User: A tyrosine in a loop stands out at this otherwise helical site on a Burkholderiales response regulator receiver protein. How does a minibinder fit there?

Target: MDQKDISISVRVFIADDSSLIRERVASMLGASAMTIVGQAETPQDSIEGILAVYPDVVVLDVQLEGGSGLQVLRAIRHAAPDIAFVVFSNSSDPGYRKRYLGAGADGFLDKTHEFDQLAQAVFNASQHTDY

Starting binder: SEKEKIRREISRLEEQKEKLSEILHRLLNEIFKVDGKIDEAEEMAEAGENPEELKKKIRKLNEILERLFKKFKAVNRAKRAVAKRLRELKERLQ

A model of the two together, with the target as the first chain:
Amino acid sequence: MDQKDISISVRVFIADDSSLIRERVASMLGASAMTIVGQAETPQDSIEGILAVYPDVVVLDVQLEGGSGLQVLRAIRHAAPDIAFVVFSNSSDPGYRKRYLGAGADGFLDKTHEFDQLAQAVFNASQHTDY
Amino acid sequence: SEKEKIRREISRLEEQKEKLSEILHRLLNEIFKVDGKIDEAEEMAEAGENPEELKKKIRKLNEILERLFKKFKAVNRAKRAVAKRLRELKERLQ
Repeated sequence: MDQKDISISVRVFIADDSSLIRERVASMLGASAMTIVGQAETPQDSIEGILAVYPDVVVLDVQLEGGSGLQVLRAIRHAAPDIAFVVFSNSSDPGYRKRYLGAGADGFLDKTHEFDQLAQAVFNASQHTDY
Repeated sequence: SEKEKIRREISRLEEQKEKLSEILHRLLNEIFKVDGKIDEAEEMAEAGENPEELKKKIRKLNEILERLFKKFKAVNRAKRAVAKRLRELKERLQ
């Protein structure tokens, strides 16, 4: 299985103000052969951290310390549009889903019901910039 | 020596990279300030009886925001170019 033996490590940044959620996301993605290259809790720290490491995918919470995930998504879409975003939210409000997908997010998942889908969504998002 | 010239250029570019980082930081602060003013105006428009003046204000604030993002993008591109040059020079010292 030559293709399976080649390690493809997706570089992931986590923007979420809950240390528990960041630890659970890191554990799940680490089990899926993905590398956490940074994390942050505020919009400012997230934007600066993302631009310092240039991840393949950002796992982005809607609610951050002192602001919103939309601030992060918007700024990065201007500065580094090739970086993909998977929004990972406690809120299932259809308005948030529409707003973030309309702003260019590559995926939107509910932390409560779709946690198990995160690794696949991150992988899919890492592939999507080619098409 | 050639290596001494390379080390001096690395030092100059590291300083330039730091200055560009400071500019990015200040631009981001301005972007967030404008975002906050837009949020306030949108809340007032939703609560007000005549939102047309607030809609004009929001449109002008969005124009300022777009100019700030354009500058942010340009400065980030410059910083990336400096970072790329630094990597190339550091490889020559190996």

Advisor: Every structure and binding judgment here comes from computation, not experiment. The binder's first helix places H25, L28 and F32 around target Q44, while its D35 forms a salt bridge with target R74. On its second helix, F69, F72 and K73 cover target L51, A75, H78 and A79, and N76 and R80 reach the tyrosine, target Y54. Each candidate is compared with the template, the best binder so far.

User: What about F to R at position 32, F to N at 69 and F to K at 72?

Advisor: Predicted binding is greatly reduced, with no reliable placement on the target. F32 covers target P43, Q44, I47 and Q71. Replacing it and two other contacting rings with polar groups probably strips away the hydrophobic core of the interface.

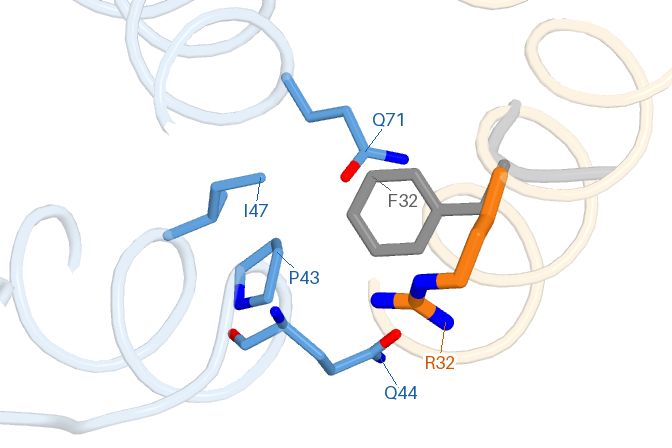
F to R at 32, overlaid on the template's pose near target P43 and I47, with the old side chain gray, the new orange and target residues blue. Only one of the repeated predictions is pictured each time, with dashes for its possible hydrogen bonds; only those that persist from model to model count as bonds in the text.

User: L to A at 65 and N to L at 76?

Advisor: This candidate is less likely to bind, by the model. Position 76 loses its hydrogen bond to target Y54 and only grazes E48 and L51, while 65 loses a faint touch on target R74. The binder shifts, gaining salt bridges but losing some packing by all three interface phenylalanines.

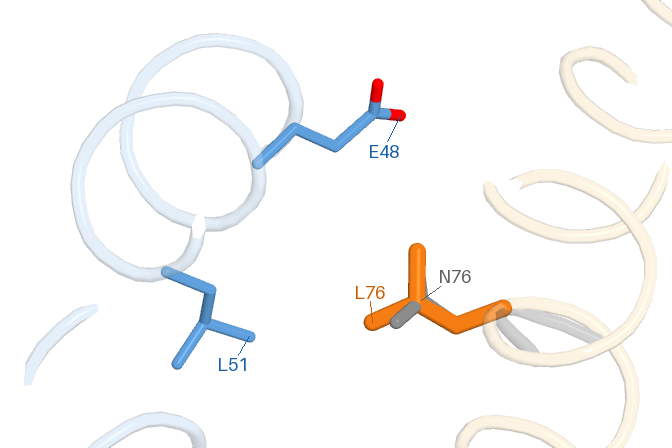
N to L at 76 near target E48 and L51, with the old binder overlaid on the new pose.

User: L to F at 28, K to E at 73 and R to M at 80?

Advisor: These are expected to hurt badly, leaving no dependable pose. The original residues rest on target Q44 and I47, H78, and Y54, respectively. Crowding at 28 or lost positive charge could be responsible.

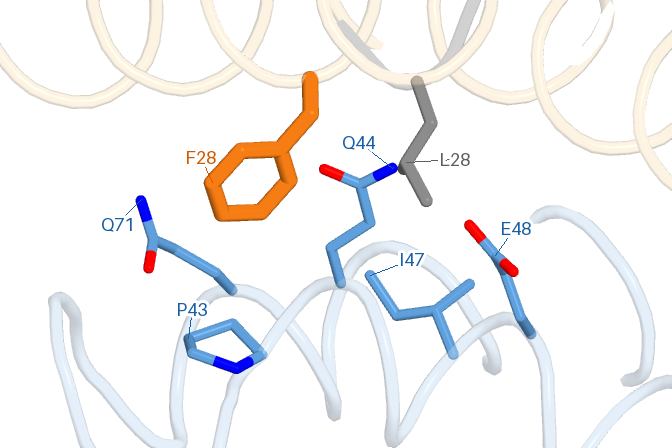
L to F at 28 near target Q44 and I47.

User: F to L at 32 and N to Y at 76?

Advisor: Predicted binding is essentially unchanged, so the template stays. L32 keeps target P43, Q44 and Q71 but misses I47. Y76 trades the hydrogen bond with target Y54 for one to L51's backbone. Losses and gains may cancel.

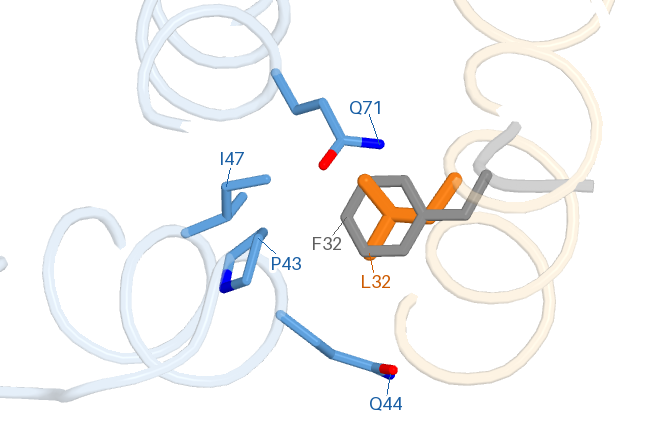
F to L at 32 near target P43, I47 and Q71.

User: H to Q at 25, K to T at 73 and R to I at 80?

Advisor: The model finds binding far less likely and cannot settle on a placement. H25's hydrogen bonds to target Q44 and E48 are at stake, and shorter side chains may not reach target H78 and Y54.

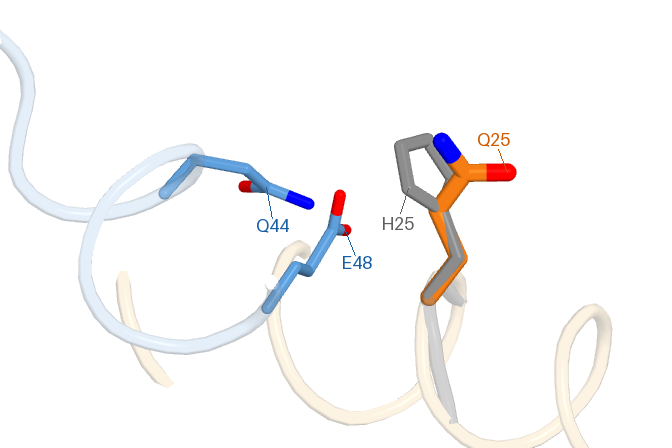
H to Q at 25, overlaid on the template's pose near target Q44 and E48.

User: F to I at 32 and E to F at 66?

Advisor: Predicted binding falls sharply, and the pose becomes uncertain. Isoleucine branches near the backbone and may fit where the ring sat less well than leucine does. However, E66, which brushes target H78, also becomes a bulky ring.

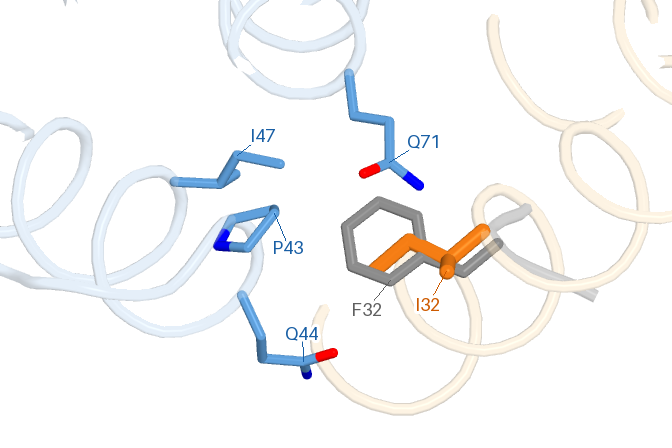
F to I at 32, overlaid on the template's pose near target P43 and I47.

User: F to W at 32 and F to L at 69?

Advisor: Binding is much less likely, by the model, with no convincing complex. Tryptophan may overfill the space beside target I47, or leucine may cover target R74, A75 and H78 poorly.

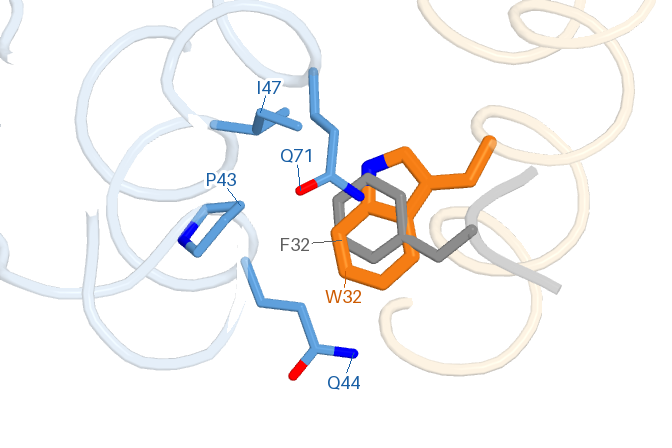
F to W at 32 near target I47 and Q71.

User: N to S at 29 and F to S at 32?

Advisor: The pair is expected to hurt severely, and no firm pose emerges. N29 only skims target Q44, so replacing F32's broad nonpolar surface with a small hydroxyl is the likelier cause.

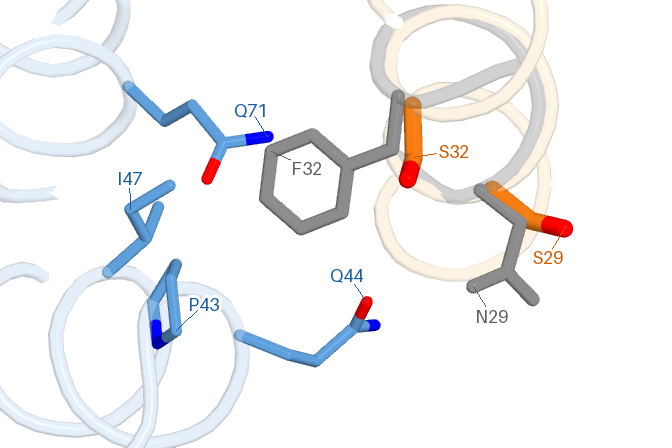
Changes to S at 29 and 32, overlaid on the template's pose near target Q44 and I47.

User: L to I at 28, F to R at 32 and R to E at 80?

Advisor: Predicted binding is heavily reduced, without a trustworthy arrangement. Both side chains touching target I47 change, one becoming charged, which plausibly spoils that packing. The charge beside target Y54 also reverses.

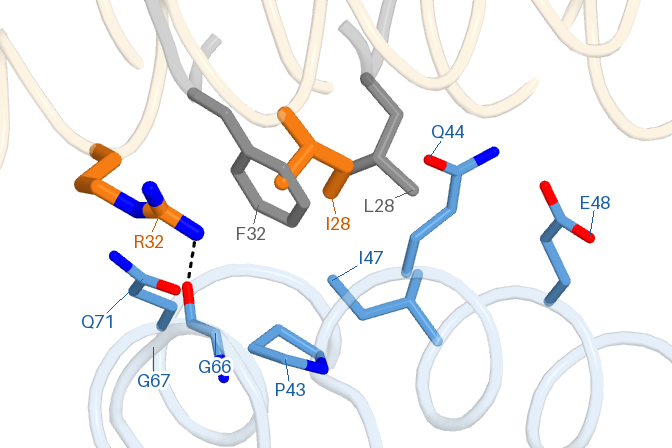
L to I at 28 and F to R at 32 near target Q44, I47 and Q71.

User: D to Q at 35, F to L at 72 and E to R at 91?

Advisor: Predicted binding is greatly improved, and this becomes the template. L72 lies against target A75 and A79, where phenylalanine touched L51 and A79, and binder L28 gains target E48. Q35 gives up the salt bridge to target R74, and 91 stays out of contact. Leucine may sit more snugly over the small alanines, though no change is isolated.

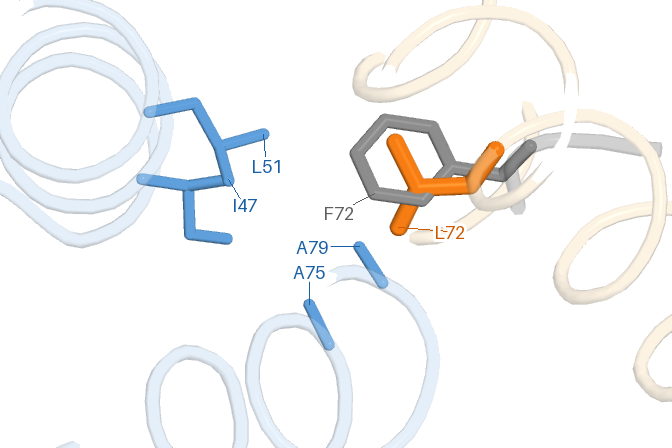
F to L at 72 near target L51, A75 and A79.

User: Q to D at 35, F to M at 69 and K to R at 73?

Advisor: Together they are expected to hurt considerably. D35 fails to recover its salt bridge. M69 retains target A75 and H78, and R73 packs more fully on target H78 and A79, but binder H25 loses packing on target Q44 and N76 its bond to target Y54. Flexible methionine may brace the interface less well than a ring.

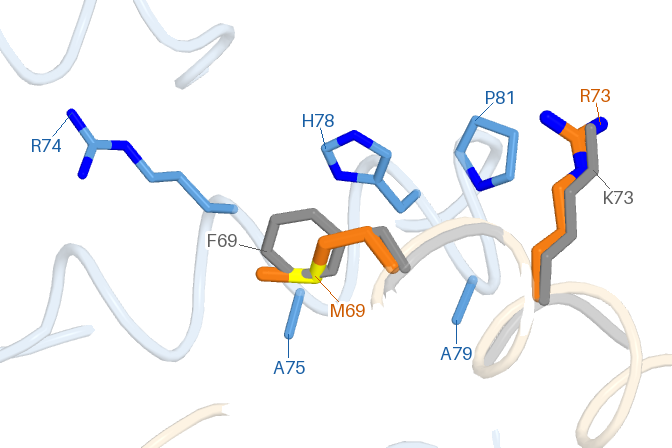
F to M at 69 and K to R at 73 near target A75, H78 and A79.

User: F to W at 69, L to Y at 72 and R to N at 80?

Advisor: By the model, this candidate is far less likely to bind. W69 keeps the same partners, but Y72 leaves the target alanines for L51, and both N80 and N76 lose target Y54. Larger rings may wedge the second helix away.

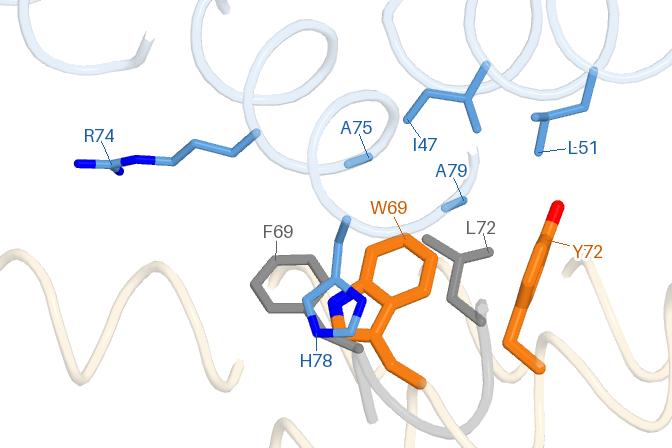
F to W at 69 and L to Y at 72 near target L51, A75 and H78.

User: F to Y at 69 and N to A at 76?

Advisor: Predicted binding is improved, and both carry forward. Y69 preserves ring packing on target A75 and H78. A76 still touches target L51 but gives up hydrogen bonds to Y54 and A79's backbone, so those appear dispensable. Helix-friendly alanine may allow a closer fit, as binder K73 now packs against target A79.

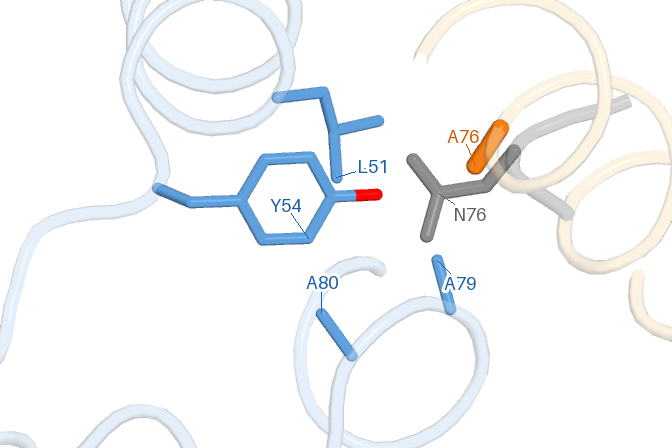
N to A at 76 near target L51, Y54 and A79.

User: F to Y at 32 and A to Q at 76?

Advisor: Predicted binding drops steeply, with no credible pose. Both changes add polar bulk where the binder meets nonpolar side chains, target I47 and L51, and either could be the problem.

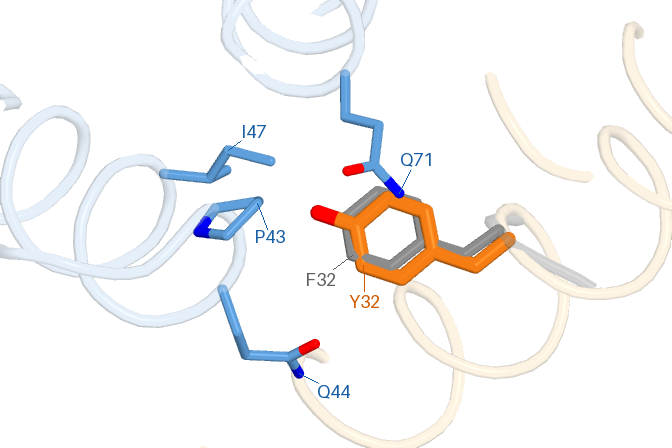
F to Y at 32, overlaid on the template's pose near target P43 and I47.

User: K to H at 17 and R to D at 77?

Advisor: These are expected to help, and they enter the template. Neither original residue has a lasting target contact. H17 still has none, D77 just grazes target A79, and binder L24 loses target E48. The contacts do not explain the gain.

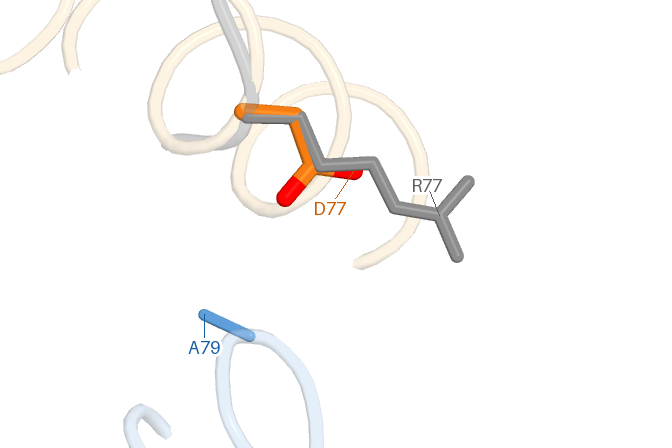
R to D at 77 near target A79.

User: H to Q at 25 and E to N at 66?

Advisor: Predicted binding is reduced. Q25 keeps the hydrogen bond to target E48 but loses histidine's bonds and packing with Q44, the likely cost, since 66 brushes target H78 either way. Binder Q35 also loses the hydrogen bond it makes to target R74 in the template.

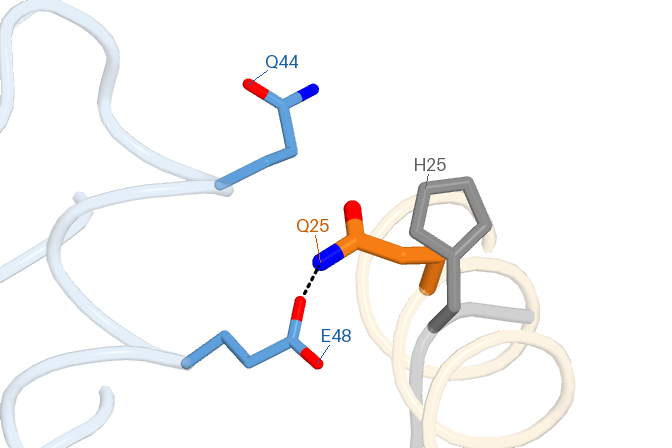
H to Q at 25 near target Q44 and E48.

User: E to D at 66, Y to H at 69 and D to R at 77?

Advisor: The model makes binding much less likely. H69 holds only target H78, losing R74 and A75, while 66 and 77 lose their faint contacts. Binder H25's bond to target E48 also goes. The smaller, more polar ring probably covers too little.

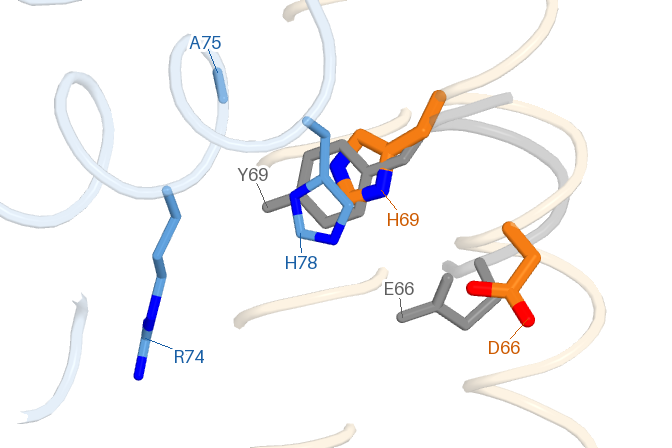
Y to H at 69 and E to D at 66 near target R74, A75 and H78.

User: L to F at 28 and E to Q at 66?

Advisor: Expect these to hurt greatly, as no clear pose remains. L28 nestles against target Q44, I47 and E48, whereas E66 is peripheral. Both candidates with F28 lose their placement, suggesting too little room for a ring.

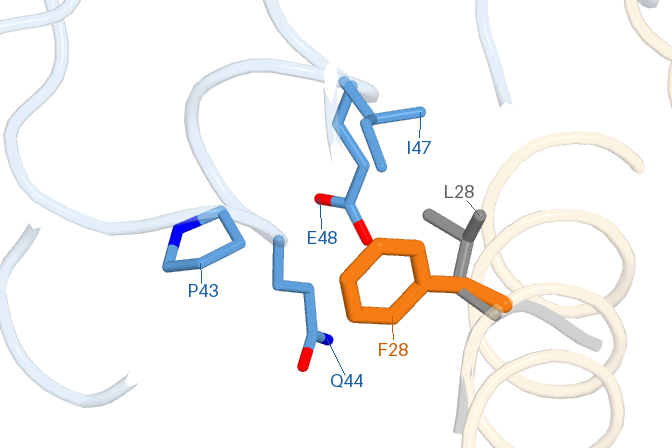
L to F at 28 near target Q44, I47 and E48.

User: L to Y at 24, L to E at 28 and Y to R at 69?

Advisor: Predicted binding is sharply reduced, and the placement is unresolved. L24's packing on target L51 is at risk, and like charges may repel: E28 would face target E48, and R69 target R74.

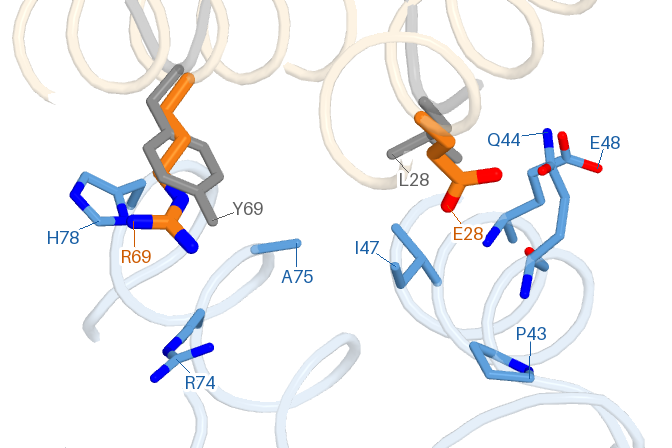
L to E at 28 and Y to R at 69, overlaid on the template's pose near target E48 and R74.

User: Which design comes out best, and what does this target want?

Advisor: The template carrying H17, Q35, Y69, L72, A76, D77 and R91 has a confidently modelled interface and is far more likely to bind than the start, by the model.

Final binder: SEKEKIRREISRLEEQHEKLSEILHRLLNEIFKVQGKIDEAEEMAEAGENPEELKKKIRKLNEILERLYKKLKAVADAKRAVAKRLRELKRRLQ

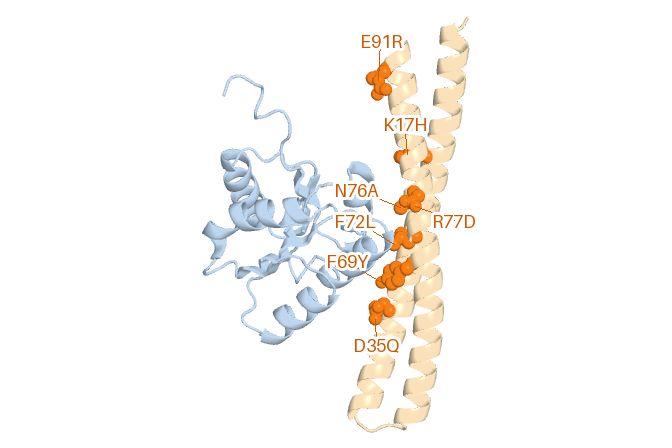
The final complex, with the target pale blue, the binder pale orange and changed side chains as orange spheres.

On the first helix, the predictions favor histidine at 25 bonding to target Q44 and E48, leucine at 28 and phenylalanine at 32 over target I47, and glutamine at 35 beside target R74. On the second, they favor tyrosine at 69 across target R74, A75 and H78, leucine at 72 on the target alanines, and alanine at 76, which joins binder L24 on target L51. Long, basic K73 and R80 stay against target A79 and Y54.

They disfavor charge at 28, 32 and 69, rings at 28 and 72, and replacing H25. Because the changes come in groups, these preferences are inferences, but close nonpolar packing appears to matter more than extra salt bridges.